# Fitting a minibinder to a CheY-like receiver domain protein

A tryptophan, the largest of the amino acids, sat in a loop beside the helices that made up most of our binding site. It belonged to the target, a CheY-like receiver domain-containing protein from Methanobacterium congolense, against which variants of an 88-residue minibinder were ranked.

The target sequence: MESYQINKDPGEDSIMESHLEFYRTFLKQYLSSLGIEAEFEENNEKLFLVLNNCPWIHECEKNHIFCLNCQAIAETILKWINLTGTVKNKSNIANGSSNCIFTFNF

The starting binder: SKDLLLITILLKLMNGEILTADSVIKDAKKALKKGDITKKQYKKIKKEAKKEQKEIDEVYEEYGPNSLEYRIAQMGLLAVAMYVLNNN

Predicted starting complex, target first:
Amino acid sequence: MESYQINKDPGEDSIMESHLEFYRTFLKQYLSSLGIEAEFEENNEKLFLVLNNCPWIHECEKNHIFCLNCQAIAETILKWINLTGTVKNKSNIANGSSNCIFTFNF
Amino acid sequence: SKDLLLITILLKLMNGEILTADSVIKDAKKALKKGDITKKQYKKIKKEAKKEQKEIDEVYEEYGPNSLEYRIAQMGLLAVAMYVLNNN
Repeated sequence: MESYQINKDPGEDSIMESHLEFYRTFLKQYLSSLGIEAEFEENNEKLFLVLNNCPWIHECEKNHIFCLNCQAIAETILKWINLTGTVKNKSNIANGSSNCIFTFNF
Repeated sequence: SKDLLLITILLKLMNGEILTADSVIKDAKKALKKGDITKKQYKKIKKEAKKEQKEIDEVYEEYGPNSLEYRIAQMGLLAVAMYVLNNN
């Protein structure tokens, strides 16, 4: 759980990539502990988080705030490890999509 | 910054602490006193957290304190706080 300072070595893209690798690994593991199968996809130099199931689909159908849980978790973990970025929801299983999809704006 | 409030709530959630509207309101009050959030944001968080607590209590009664469902309902407090801070 060590905090992740983004150290500014201007020539070290590999250090930035290791912080992003930690984020992806940690977020996948945390979501897995909640019963969510998550995958990251890259497409046209954009990063997507794809959730293949929703363990609380009934709650989401009754109160859409539960659909925001994963977005809030994903964005707050970015903040926790000092990665600048926001997370936007693109689609939800509760609304009839095959997956919940989130996009990242770094 | 407002990020510190959200990080505090997240770390409590990840550490397995019980989140309630009262606990989030206390953290938001501390954030207000430090200047990390505005009075408008604090009042909105307080209002929305209290509303979310009604849902949390219903889930607690139906599924019990050790259920995944109760844990998920508590996560709604983080979502509410983030929504308020991003939109106010």

Every structure and outcome here came from computer predictions assessed at the interface, and none was measured. Each step made one substitution in the baseline, the best design up to that point. The starting baseline could not be placed reliably on the target, so its contacts were unknown.

## 1. Y63R

We begin in binder helix 3, where Y63, with no known partner, became arginine. Predicted binding stayed about the same, and the baseline stood. R63 made no lasting contact with the target, which may be why its charge mattered little.

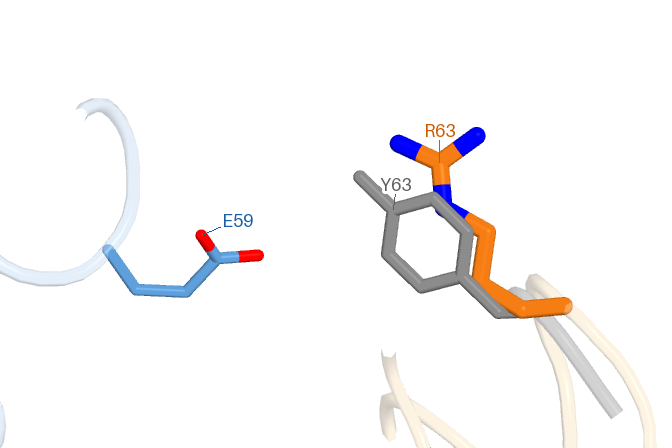
Y63R and target E59, with the old side chain in gray, the new one in orange and the target in blue. The close-ups each come from a single predicted structure, whose polar contacts are dashed; the text follows the consensus of the predictions, so the two can differ.

## 2. M14A

In binder helix 1, M14, its contacts unknown, was cut back to alanine. This variant was predicted to bind more weakly. Losing nonpolar surface was a plausible cause, though there was no dependable structure to check.

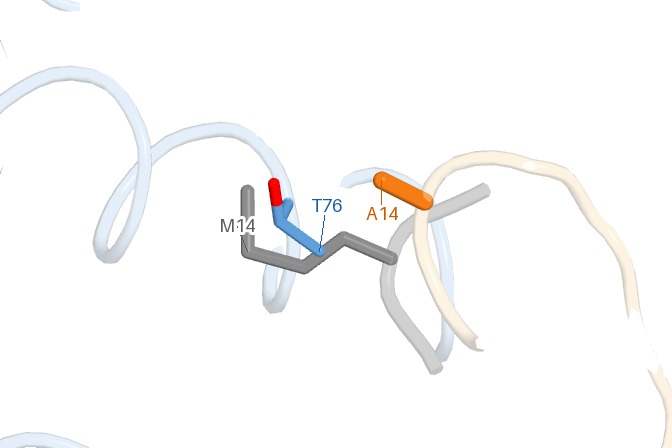
M14A and target T76, with the old binder overlaid on the new pose.

## 3. D3E

Glutamate lengthened binder D3, another helix 1 residue without established partners, while keeping its charge. Predicted binding weakened. The placement remained uncertain, so contacts offered no explanation.

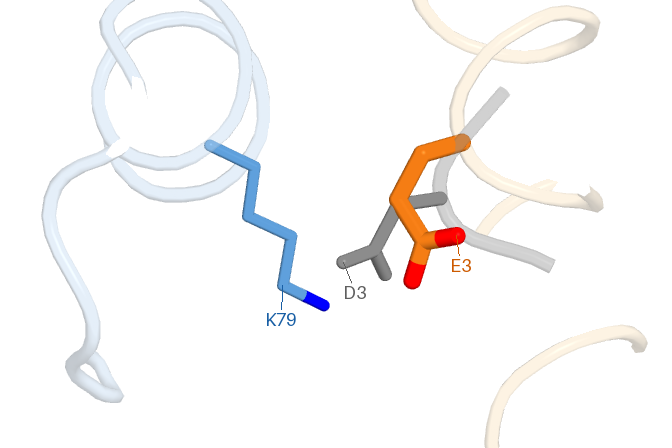
D3E shown with target K79.

## 4. M82Q

Over in binder helix 4, M82, whose neighbours were also unresolved, became glutamine. The design was expected to bind more weakly. Perhaps an amide packed less well than methionine, but the complex was too uncertain to tell.

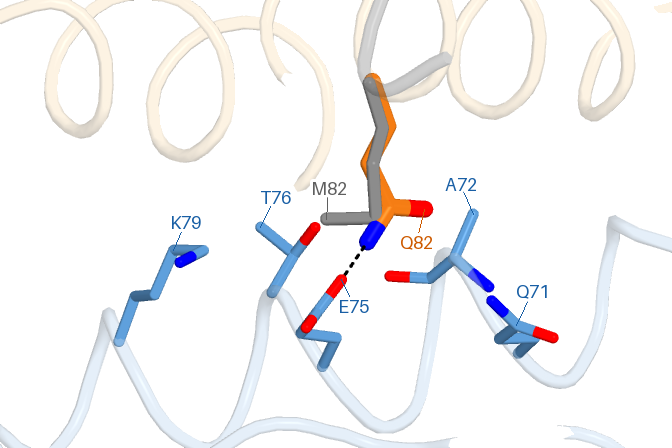
M82Q with target Q71, A72, E75, T76 and K79.

## 5. M82T

The same methionine then gave way to threonine. Again the prediction was weaker binding, with no settled placement. Threonine is short and branches near the backbone, so it may have cost reach or helix stability.

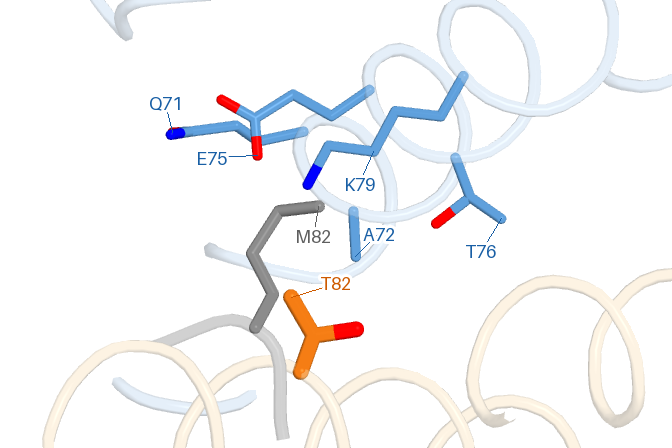
M82T with target Q71, A72, E75, T76 and K79.

## 6. D3L

Back at binder D3, leucine replaced the charge with a hydrocarbon. This variant was predicted to bind more weakly, and its contacts stayed unresolved. Neither a longer acid nor a nonpolar group had matched aspartate.

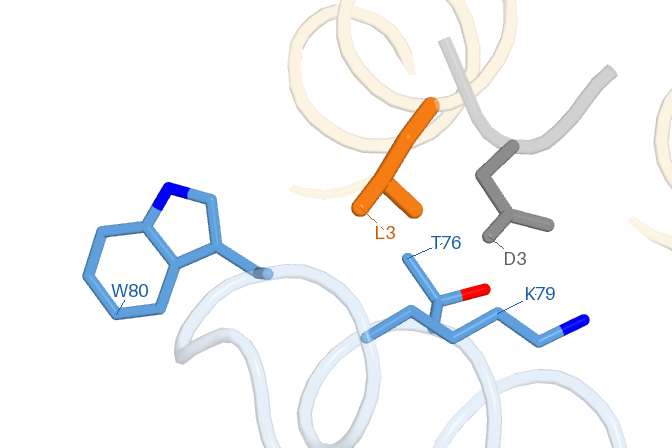
D3L with target T76, K79 and W80.

## 7. L10Q

Binder L10, in helix 1 and without assigned contacts, became glutamine. Modelled binding was weaker. No trustworthy arrangement emerged, though the position may have needed a nonpolar side chain.

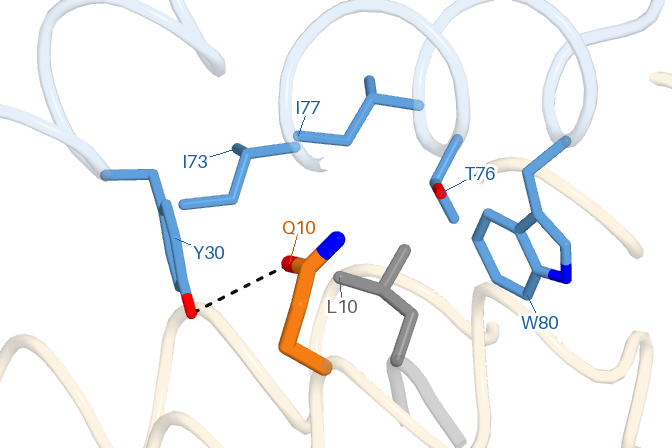
L10Q with target Y30, I73, T76, I77 and W80.

## 8. I7R

One helical turn away, arginine replaced binder I7, whose partners were equally unclear. The prediction was for weaker binding. A long, charged chain may have suited this face poorly, but no reliable contacts backed that up.

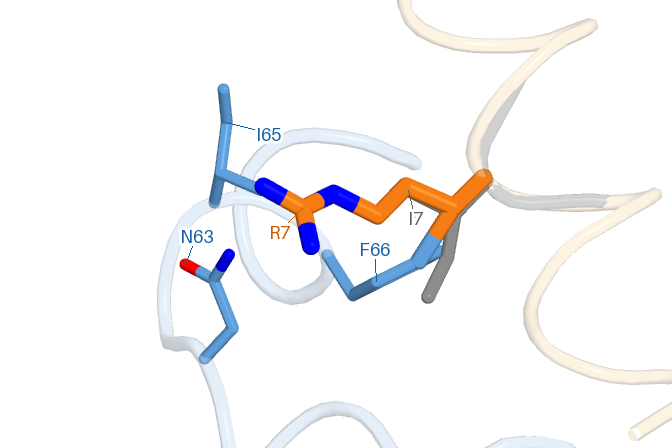
I7R with target N63, I65 and F66, the old binder overlaid on the new pose.

## 9. L10I

Binder L10 was next exchanged for its isomer, isoleucine. The design was predicted to bind more weakly and still lacked a clear placement. Alongside L10Q, this suggested that shape mattered as well as nonpolar character.

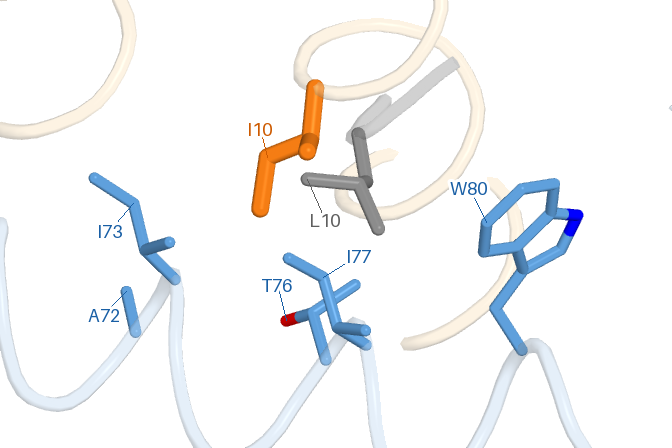
L10I with target A72, I73, T76, I77 and W80.

## 10. I72Q

With the starting sequence still the baseline, binder I72 in helix 4, its contacts unknown, became glutamine. This variant was predicted to bind far more tightly and became the baseline.

Now we had an interface to read. Binder Q72 hydrogen-bonded to the backbone of target L34 and rested against target P55 and W56, our loop tryptophan. Isoleucine's side chain cannot form such a bond, and because hydrogen bonds are directional, this one probably helped fix the binder's orientation.

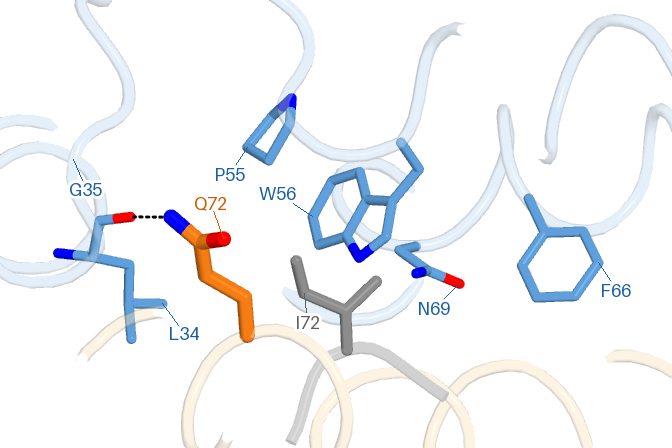
I72Q with target L34, G35, P55, W56, F66 and N69.

## 11. M14F

Binder M14, now lying against target F26, Y30, I77 and W80, was changed to phenylalanine. Predicted binding weakened, so methionine stayed.

The ring kept target F26 and Y30 and reached Q29, but lost I77 and W80. Binder L10 gained contacts with target Y30 and I73, while binder I7, L78 and M82 lost target K79, I73 and E75, respectively. The rigid ring seemed to shift an interface that flexible methionine had fitted.

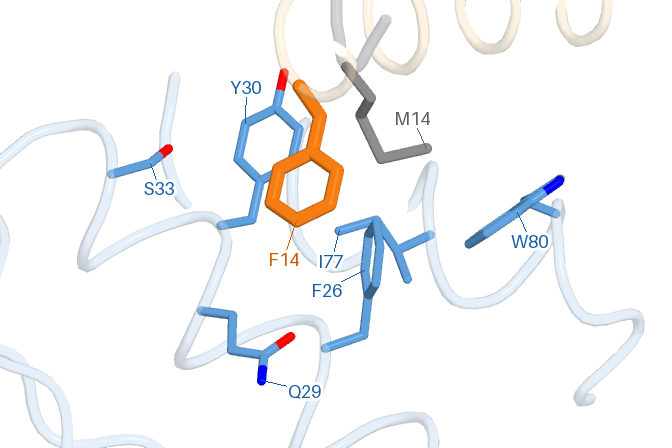
M14F with target F26, Q29, Y30, S33, I77 and W80.

## 12. G76E

Glutamate replaced binder G76, which only grazed target N69 from helix 4. The result was predicted to bind far more weakly and was set aside. The binder no longer had a dependable placement, probably because there was no room for a large, charged side chain.

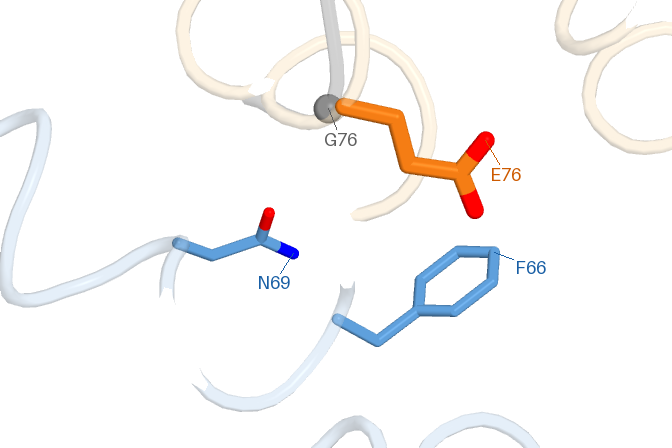
G76E with target F66 and N69.

## 13. M82Y

Binder M82, which touched target A72 and E75, became tyrosine. Predicted binding grew far tighter, and M82Y joined I72Q in the baseline.

Y82 lay against target Q71, A72 and E75 and hydrogen-bonded to Q71 and E75. Elsewhere, binder E52 and E55 met target F66, and binder M75 met target Y30. A broad ring with a polar tip probably supplied what glutamine and threonine had not, although those were tried before I72Q was present.

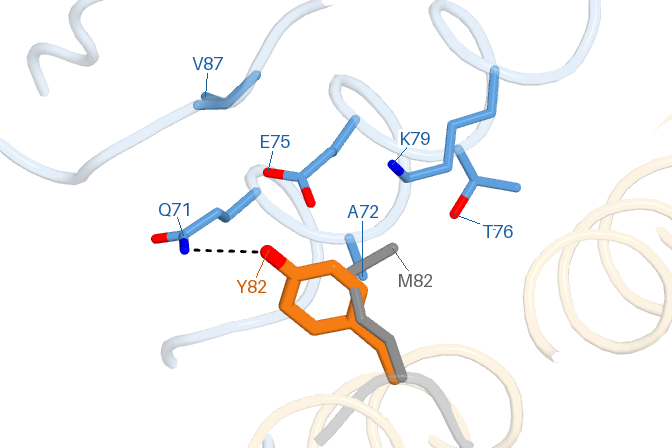
M82Y with target Q71, A72, E75, T76, K79 and V87.

## 14. E55I

In helix 3, binder E55 leaned on target F66 and was replaced by isoleucine. Binding was predicted to be much the same, leaving the baseline in place. I55 still touched F66, while binder M75 lost target Y30. Glutamate's carbon stem may already have provided the useful packing.

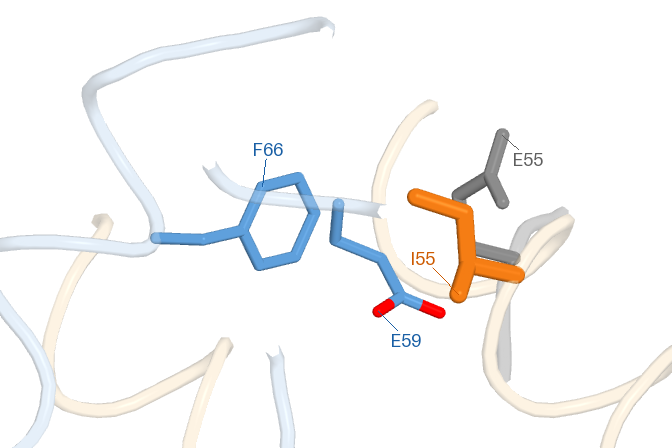
E55I with target E59 and F66.

## 15. E55R

Arginine then reversed the charge of that same glutamate beside target F66. Predicted binding hardly moved, and E55 stayed. R55 touched target E59 and F66 and formed a salt bridge with E59, while binder V80 lost target I65. The changes may have cancelled, and exposed salt bridges often add little because water competes for them.

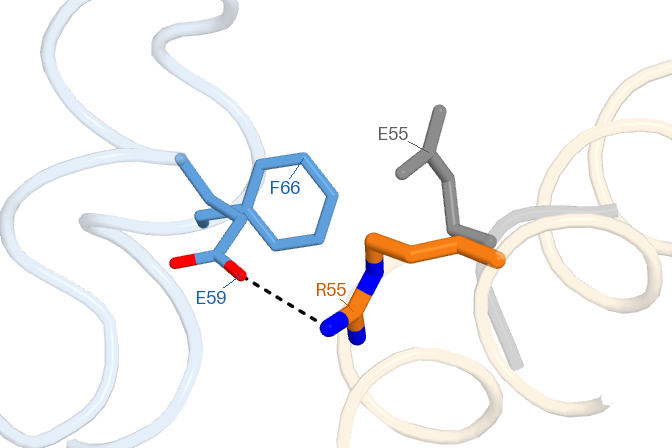
E55R with target E59 and F66.

## 16. E52V

Binder E52, also in helix 3 and against target F66, became valine. This design was predicted to bind more tightly, and the substitution was carried forward.

V52 nestled against target I65 as well as F66, a nonpolar patch that probably preferred a hydrocarbon to an acid. Binder E55 also reached target K62, binder E58 formed a salt bridge with that lysine, and binder L6 met target K79, although binder M75 lost target Y30.

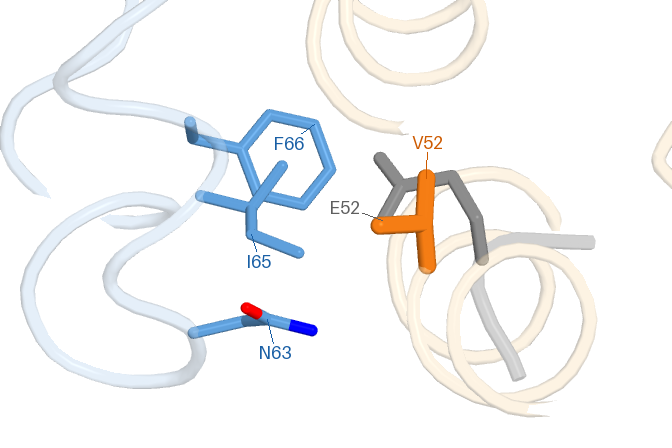
E52V with target N63, I65 and F66.

## 17. E55D

Binder E55, now touching target K62 and F66, was shortened to aspartate. The variant was expected to bind about as tightly and was not kept. D55 retained F66 but lost K62, suggesting that this contact with the lysine contributed little.

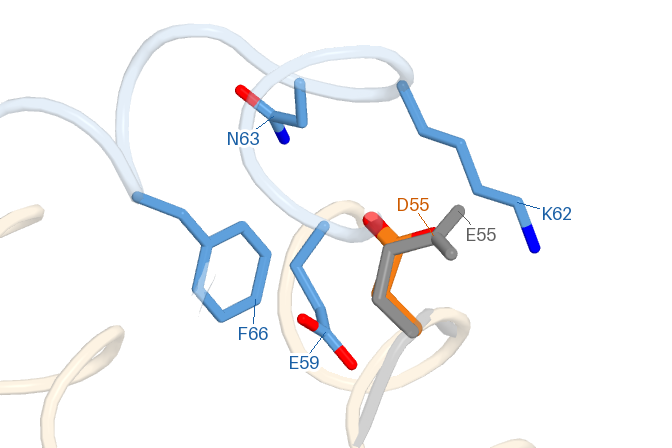
E55D with target E59, K62, N63 and F66.

## 18. E48S

Serine replaced binder E48, which rested on target I65 from helix 3. Predicted binding was essentially unchanged, and the baseline held. S48 had no persistent target contact, so the glutamate's packing was probably dispensable.

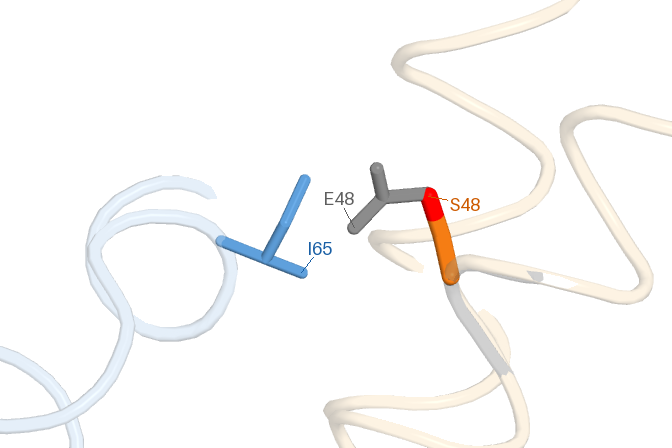
E48S shown with target I65.

## What the target wanted from a binder

The best design overall was I72Q+M82Y+E52V, which had a confidently modelled interface and was predicted to bind far more tightly than the start.

Its sequence: SKDLLLITILLKLMNGEILTADSVIKDAKKALKKGDITKKQYKKIKKEAKKVQKEIDEVYEEYGPNSLEYRQAQMGLLAVAYYVLNNN

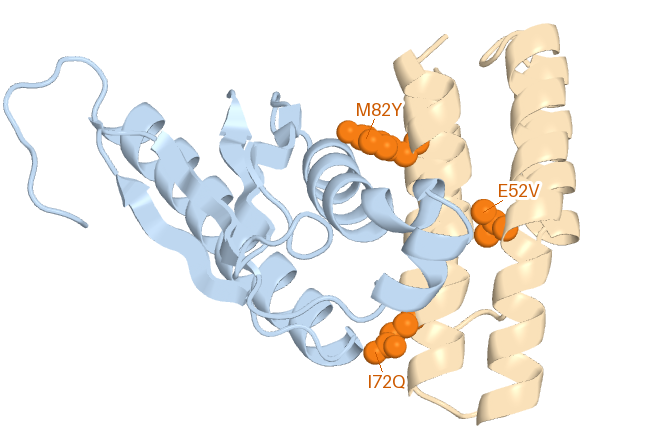
The whole final complex, with the target pale blue, the binder pale orange and the side chains changed by I72Q+M82Y+E52V as orange spheres.

On binder helix 4, the predictions favored side chains that both packed and hydrogen-bonded: glutamine at 72 for the target's L34 backbone and W56 loop, and tyrosine at 82 for target Q71 and E75. Between them, binder M75, L78 and A79 supplied nonpolar packing, though they were never varied.

On binder helix 3, they favored a compact hydrophobic residue at 52, facing target I65 and F66. Binder position 55 accepted acidic, basic and nonpolar side chains alike, and 48 tolerated serine.

On binder helix 1, they favored flexible methionine at 14, against target F26, Y30 and W80. Binder D3 formed a salt bridge with target K79, binder I7 lay against target K79 and W80, and binder L10 covered target T76 and I77. These three outranked their replacements, though only while the binder's placement was uncertain.

Finally, the predictions argued against alanine or phenylalanine at binder position 14, against glutamine or threonine at 82, and most strongly against glutamate at 76, where the binder appeared to need glycine's small size.